Changes to a nanobody against a Sphingobacterium cupin

The target was a quercetin dioxygenase-like cupin family protein from Sphingobacterium.

Target sequence: MKFSKIKSTLILLLMLLSFSCKAQKNIIQREDLQHIILDQHLHQVEMQKITLKKAQKAPAHFHPCPVIGFVVEGEITFEIAGQKPKLLQSGDSFYEPKNVKILMFNNNSQIREAKFIAIYLKEDNEKSIQILDFVK

Starting nanobody, numbered sequentially: QVQLQESGGGLVQSGGSLRLSCAASRNDDYFQLGGWYRQAPGNQRELVASIVDDDNIKYVDSVKGRFTISRDIAENTVYLQMNSLNPEDTAVYYCKGLDLEFFEITDYWGKGTQVTVSS

All structures and binding outcomes described here were computed predictions, not measurements.

Trial 1. The binder received p.Gly35Leu + p.Phe103Leu. Gly35, in CDR1, grazed target Phe134, while Phe103, in CDR3, lay against target Leu52, Ala58, Phe116 and Ile129. The predicted consequence was greatly weakened binding relative to the starting design, which remained the incumbent. The variant could not be placed reliably on the target. Leucine may have crowded the space at position 35, but this trial could not separate the changes.

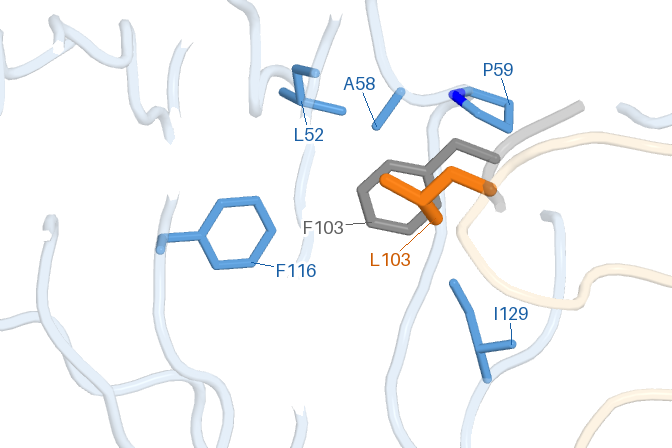
The change p.Phe103Leu, with the old side chain in gray, the new in orange, and target Leu52, Ala58, Pro59, Phe116 and Ile129 in blue. The close-ups each come from a single predicted structure, whose polar contacts are dashed; only those that persist from model to model count as bonds in the text.

Trial 2. Next came p.Tyr30Phe + p.Phe102Leu. In CDR1, Tyr30 hydrogen-bonded to target Gln48 and rested on Ser128 and Ile129; in CDR3, the Phe102 backbone bonded to target Gln56. With this pair, predicted binding suffered. No dependable complex emerged. Removing the tyrosine hydroxyl was a plausible cost, since a backbone bond like that of Phe102 can survive a side-chain swap.

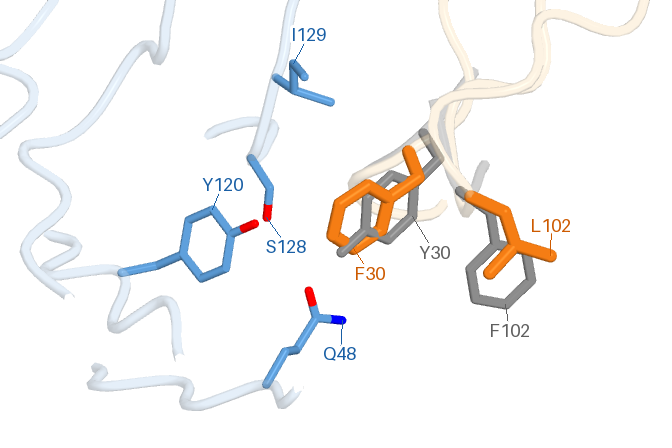
The changes p.Tyr30Phe + p.Phe102Leu, with target Gln48, Tyr120, Ser128 and Ile129.

Trial 3. The single change p.Phe103Tyr added a hydroxyl to the ring facing target Leu52, Ala58, Phe116 and Ile129. Per the model, binding moved neither clearly up nor down, and the incumbent stayed. Tyr103 kept those contacts except Ile129, suggesting that this hydrophobic patch tolerated a polar tip without rewarding it.

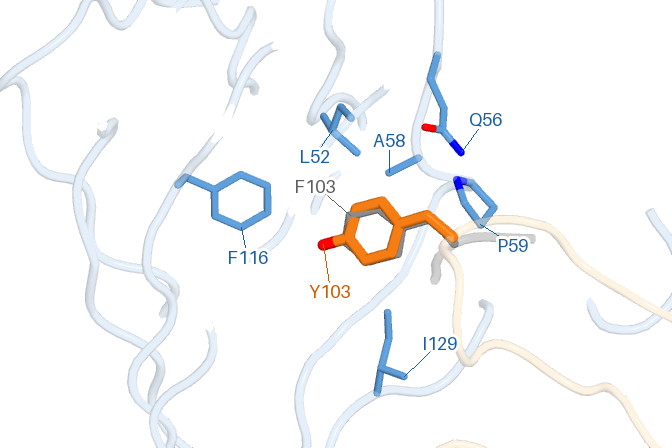
The change p.Phe103Tyr among target Leu52, Ala58, Phe116 and Ile129.

Trial 4. In CDR2, p.Val52Arg replaced a valine nestled against target Phe62 and Leu132. The effect on predicted binding was strongly detrimental. The variant had no trustworthy placement, probably because a long, charged side chain suited these nonpolar neighbors poorly: burying a charge strips away its water and is costly without a partner.

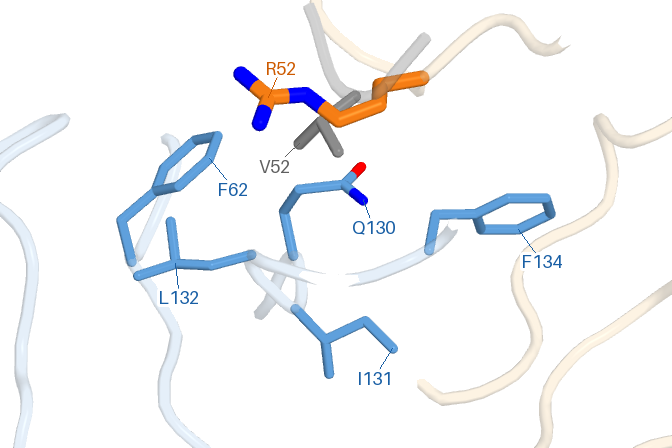
The change p.Val52Arg near target Phe62, Leu132 and Phe134.

Trial 5. CDR1 received p.Asp28Ser + p.Tyr30Phe + p.Gly34Tyr. The Asp28 backbone bonded to target Lys127, Tyr30 engaged target Gln48, Ser128 and Ile129, and Gly34 brushed target Phe134. Predicted affinity was severely compromised. No new contacts could be assigned with confidence. The missing hydroxyl or the bulky ring replacing glycine could have been responsible.

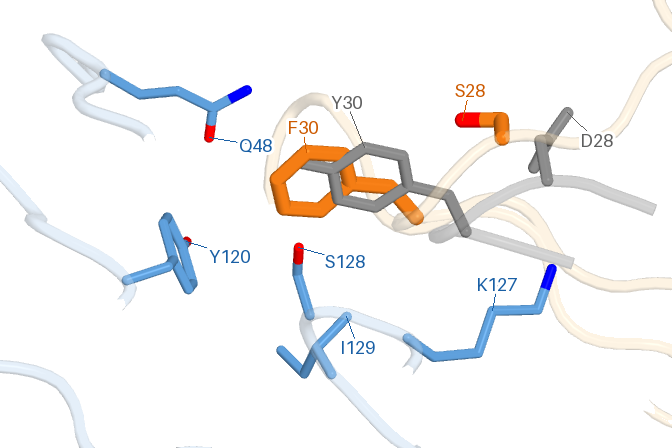
The changes p.Asp28Ser + p.Tyr30Phe, with target Gln48, Lys127, Ser128 and Ile129.

Trial 6. In CDR3, p.Leu100Phe replaced a leucine lying along target Ile129, Gln130 and Ile131. The predicted consequence was strengthened binding, and the variant became the incumbent. Phe100 kept both isoleucine contacts. Binder Asp53 now met target Phe62, and binder Phe103 reached target Gln56. Meanwhile, binder Asp29 lost its backbone bond to target Ser128, and binder Tyr30 lost its packing on target Ser128 and Ile129. The gain may therefore have reflected a resettling of the interface as much as the ring itself.

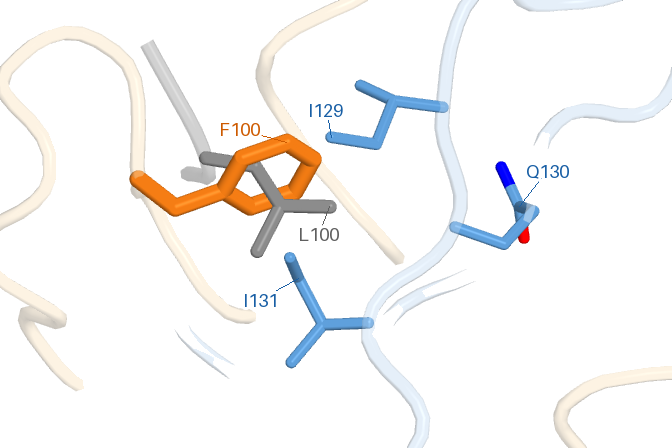
The change p.Leu100Phe beside target Ile129, Gln130 and Ile131.

Trial 7. Here p.Phe103Leu was tried alone, replacing a ring that now touched target Ile50, Leu52, Gln56 and Ala58. With this change, predicted binding was essentially unaffected, and the incumbent stayed. Leu103 retained only target Gln56. The binder also lost the Phe102 bond to target Gln56 and the Asp107 salt bridge to target Lys136. These losses did not explain the even result, but the tolerance of leucine cast suspicion on p.Gly35Leu in trial 1.

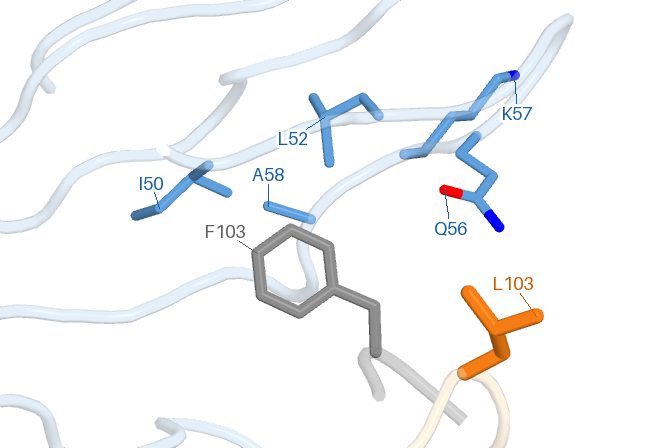
The change p.Phe103Leu among target Ile50, Leu52, Gln56 and Ala58.

Trial 8. The pair p.Asp53Tyr + p.Phe103Thr altered a CDR2 aspartate resting on target Phe62 and the ring contacting target Ile50, Leu52, Gln56 and Ala58. Per the model, binding moved sharply downward from the incumbent. No reliable arrangement was found. Tyrosine may have been too large at position 53, or threonine too short and polar at 103.

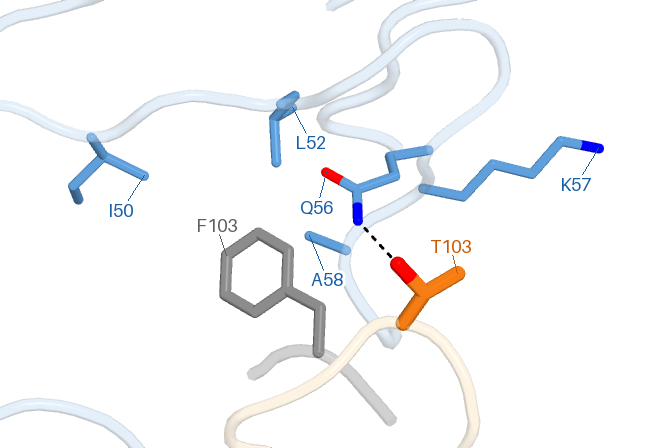
The change p.Phe103Thr, with target Ile50, Leu52, Gln56 and Ala58.

Trial 9. CDR1 received p.Tyr30Leu + p.Leu33Trp + p.Gly35Asn. Tyr30 hydrogen-bonded to target Gln48, while Leu33 and Gly35 only skimmed target Phe134. The effect on predicted binding was strongly detrimental, and the binder's position became uncertain. Leucine could not supply the side-chain hydrogen bond, and the larger residues at 33 and 35 may have disturbed the binder's own packing.

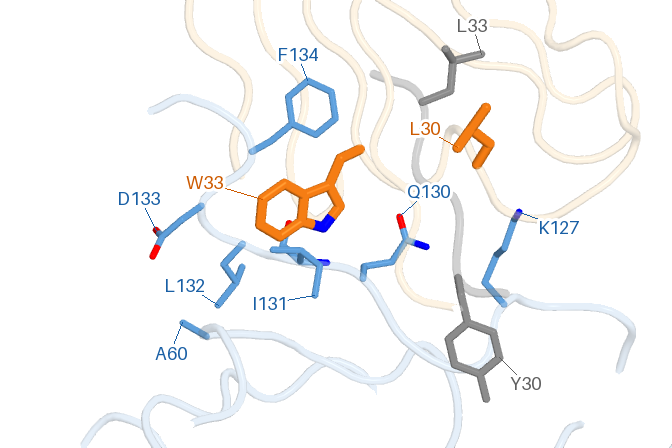
The changes p.Tyr30Leu + p.Leu33Trp, laid onto the earlier design's pose, with target Lys127, Gln130, Ile131 and Phe134.

Trial 10. In CDR3, p.Phe100Val + p.Phe102Gly removed two rings. Phe100 lay against target Ile129 and Ile131, and the Phe102 backbone bonded to target Gln56. Predicted affinity improved, and both changes entered the incumbent. Val100 touched target Ile131, Gly102 scarcely reached target Gln56, and binder Asp107 lost its salt bridge. However, binder Asp29 regained its backbone bond to target Ser128, and binder Tyr30 again rested on target Ser128 and Ile129. A slimmer CDR3 may have let CDR1 settle back, though neither change was isolated.

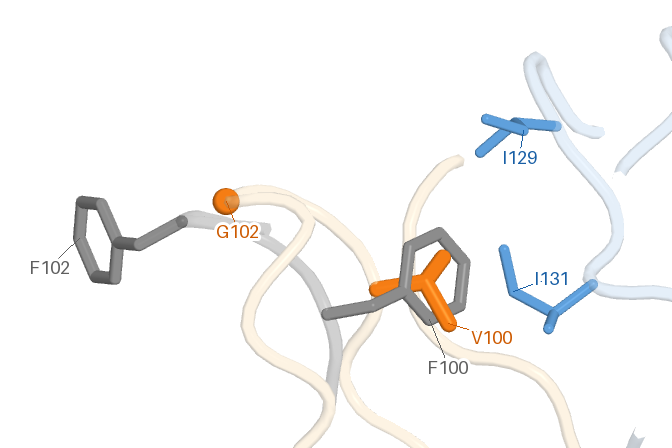
The changes p.Phe100Val + p.Phe102Gly, with target Ile129 and Ile131.

Trial 11. The change p.Leu98Tyr replaced a CDR3 leucine pressed against target Phe134. The predicted consequence was greatly weakened binding. No credible complex remained to inspect. Although aromatic rings can pair well, the space beside target Phe134 probably could not accommodate a longer, rigid side chain with a polar tip.

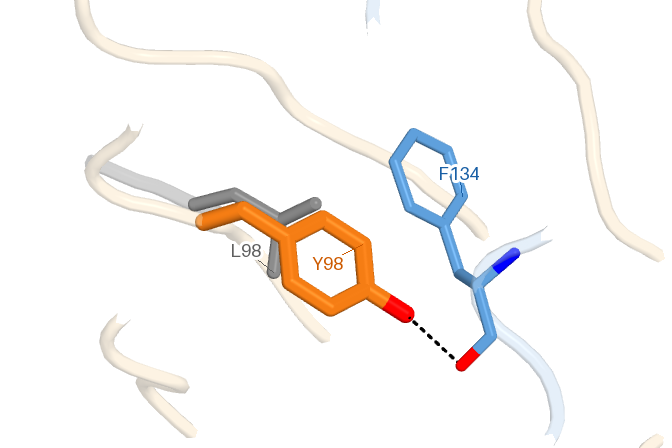
The change p.Leu98Tyr beside target Phe134.

Trial 12. The pair p.Tyr30Asn + p.Val52Ile altered the tyrosine engaging target Gln48, Ser128 and Ile129 and the valine touching target Phe62. With these changes, predicted binding suffered badly. Ile52 added target Gln130, Leu132 and Phe134, and binder Tyr37, Leu98 and Phe103 also gained contacts. Yet Asn30 had no stable partner, and binder Asn27 and Asp29 lost their bonds to target Lys127 and Ser128, respectively. Binder Lys96 also stopped packing against target Phe134. The loosening of CDR1 plausibly outweighed the gains.

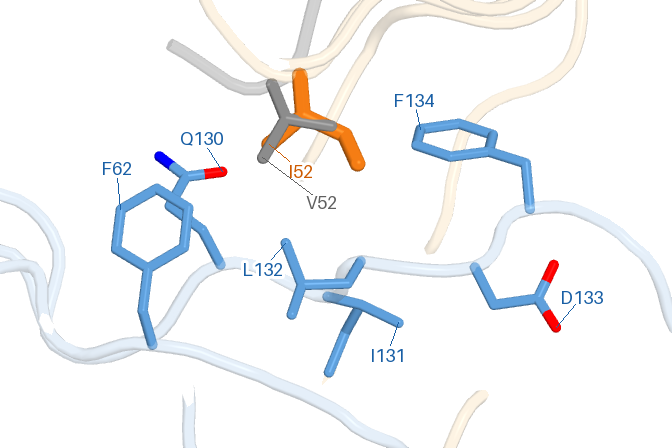
The change p.Val52Ile among target Phe62, Gln130, Leu132 and Phe134.

Trial 13. Next came p.Tyr30Phe + p.Gly34Glu + p.Phe103Tyr. Tyr30 engaged target Gln48, Ser128 and Ile129, Gly34 grazed target Phe134, and Phe103 met target Leu52, Ala58 and Pro59. Per the model, binding moved far below the incumbent, leaving no dependable placement. Since p.Phe103Tyr had been neutral alone, the lost hydroxyl at 30 and the added bulk and charge at 34 were likelier causes.

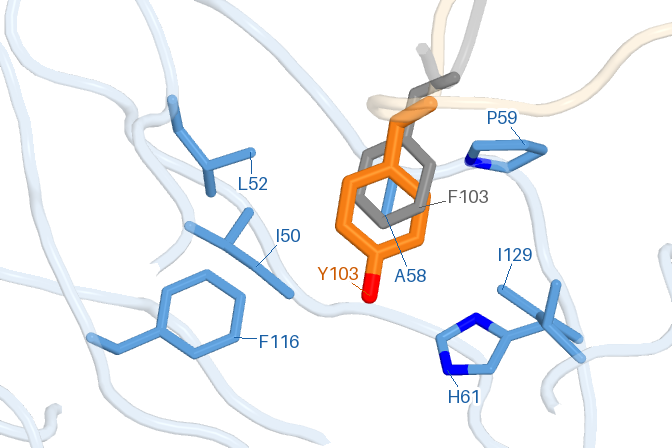
The change p.Phe103Tyr, with target Leu52, Ala58, Pro59 and His61.

Trial 14. The binder received p.Asp29Ala + p.Phe103Tyr + p.Asp107Asn. Asp29, in CDR1, bonded to target Ser128 and formed a salt bridge with target Lys122, but sat near the like charge of target Glu46. Phe103 touched target Leu52, Ala58 and Pro59, while Asp107, in CDR3, had no stable partner. The effect on predicted binding was favorable, and all three changes entered the incumbent. Ala29 kept the backbone bond to target Ser128 and leaned on Lys127. Tyr103 met target Leu52, Ala58, His61, Phe116 and Ile129, and Asn107 brushed target Lys136. Relief of charge repulsion and fuller ring packing may both have helped, but the credit could not be divided.

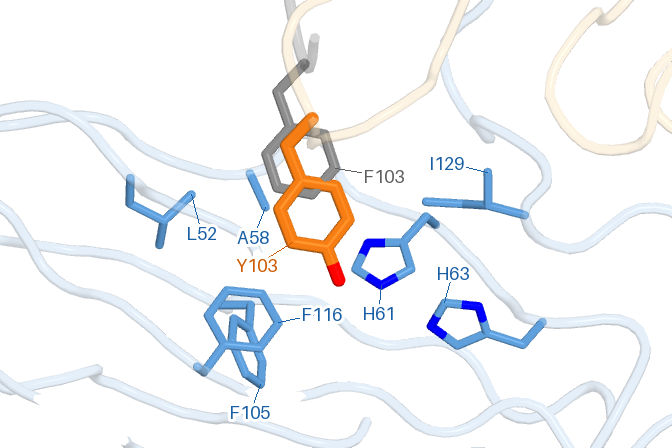
The change p.Phe103Tyr among target Leu52, Ala58, His61, Phe116 and Ile129.

Trial 15. The changes were p.Ala29Glu + p.Tyr30His + p.Lys58Tyr. Ala29 contacted target Lys127 and Ser128; Tyr30 now hydrogen-bonded to target Glu46, Gln48 and Ser128; and Lys58, in CDR2, skimmed target Leu132 and Asp133. Predicted affinity was severely compromised. Glu29 hardly reached target Lys122 and Lys127, His30 and Tyr58 found no lasting partners, and binder Asn27 and Asp28 lost their bonds to target Lys127. Restoring a negative charge near target Glu46 while shortening residue 30 may have dislodged CDR1.

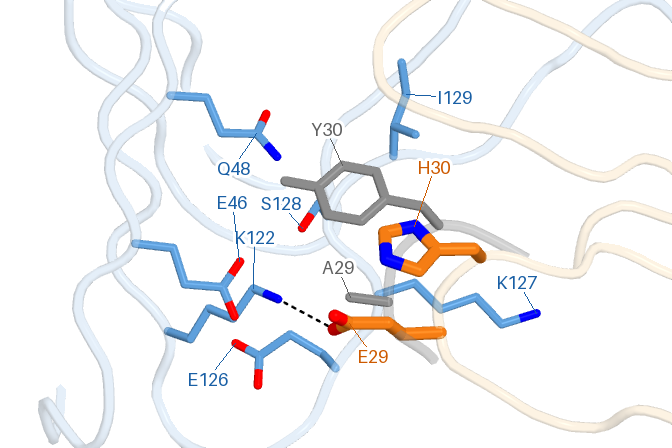
The changes p.Ala29Glu + p.Tyr30His, with target Glu46, Gln48, Lys122, Lys127 and Ser128.

Trial 16. The set p.Leu33Phe + p.Gly34Gln + p.Leu98Val centered on target Phe134, which binder Leu33 and Gly34 grazed and Leu98 packed against. The predicted consequence was greatly weakened binding. The new contacts could not be determined reliably. Extra bulk in CDR1, a shorter reach at 98, or both may have spoiled the fit around that ring.

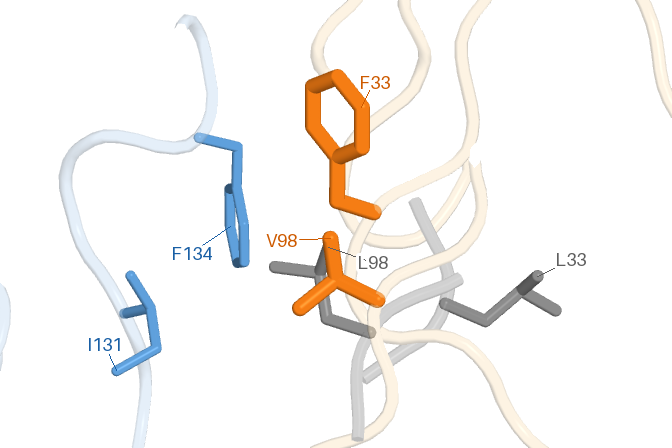
The changes p.Leu33Phe + p.Leu98Val near target Ile131 and Phe134.

Trial 17. The binder received p.Phe31Tyr + p.Gly35Arg + p.Ile105Glu. In CDR1, the Phe31 backbone bonded to target Lys127 and Gly35 brushed target Phe134; in CDR3, Ile105 lay against target Pro59 and Ile131. With this combination, predicted binding suffered heavily, and no convincing complex formed. Introducing charges beside nonpolar target residues was a likely cause, though no change was tested alone.

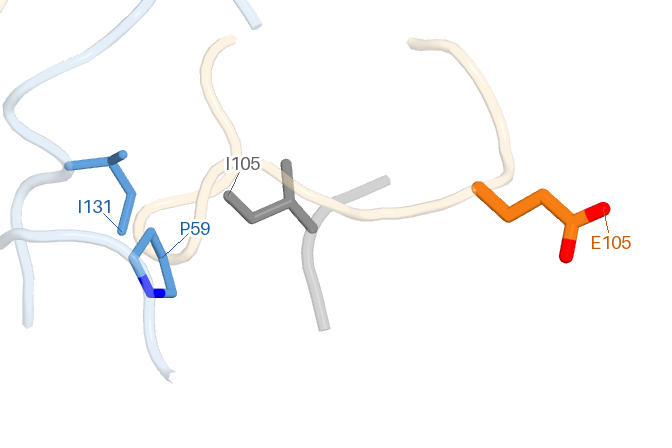
The change p.Ile105Glu, laid onto the earlier design's pose, with target Pro59 and Ile131.

The best design overall came from trial 14 and differed from the start by p.Asp29Ala + p.Leu100Val + p.Phe102Gly + p.Phe103Tyr + p.Asp107Asn. Its predicted binding was far better than that of the starting design, with moderate confidence in the modelled interface.

Final sequence: QVQLQESGGGLVQSGGSLRLSCAASRNDAYFQLGGWYRQAPGNQRELVASIVDDDNIKYVDSVKGRFTISRDIAENTVYLQMNSLNPEDTAVYYCKGLDVEGYEITNYWGKGTQVTVSS

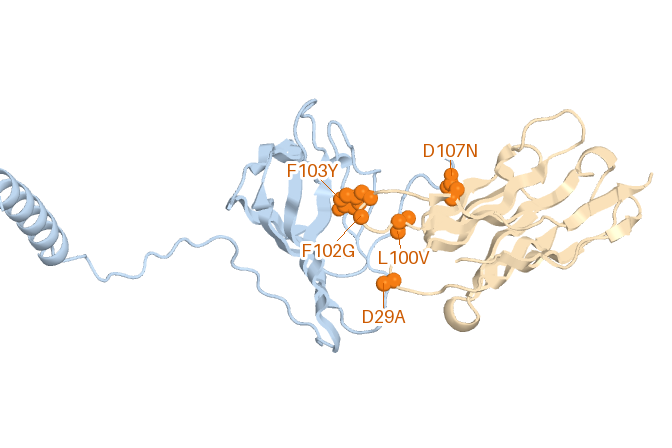
The whole final complex, with the target in pale blue, the binder in pale orange and side chains differing from the start as orange spheres.

The predictions favored a binder that followed the target loop from Lys127 to Val135. At one end, binder residues 27 to 31 supplied hydrogen bonds, several through the backbone. The preferred combination was a small, uncharged residue at 29 and tyrosine at 30, reaching target Glu46, Gln48 and Ser128. Every variant lacking Tyr30 fared worse, although each carried other changes. At the other end, binder Gln32, Ser50, Lys96 and Leu98 surrounded target Phe134, while binder Gln32, Tyr37 and Lys96 hydrogen-bonded to the loop's backbone.

The predictions also favored aliphatic side chains on nonpolar surfaces: binder Val52 on target Phe62 and Leu132, and binder Val100 and Ile105 on target Ile131. Position 100 followed no simple size rule, since phenylalanine improved on leucine, and valine did better still when paired with Gly102. Position 103 was more forgiving, accepting phenylalanine, tyrosine or leucine.

The clearest things to avoid, according to the predictions, were arginine at binder position 52 and tyrosine at 98. Combined changes also argued, less directly, against replacing Tyr30, enlarging Gly34 or Gly35, and placing a negative charge at 29 or 105.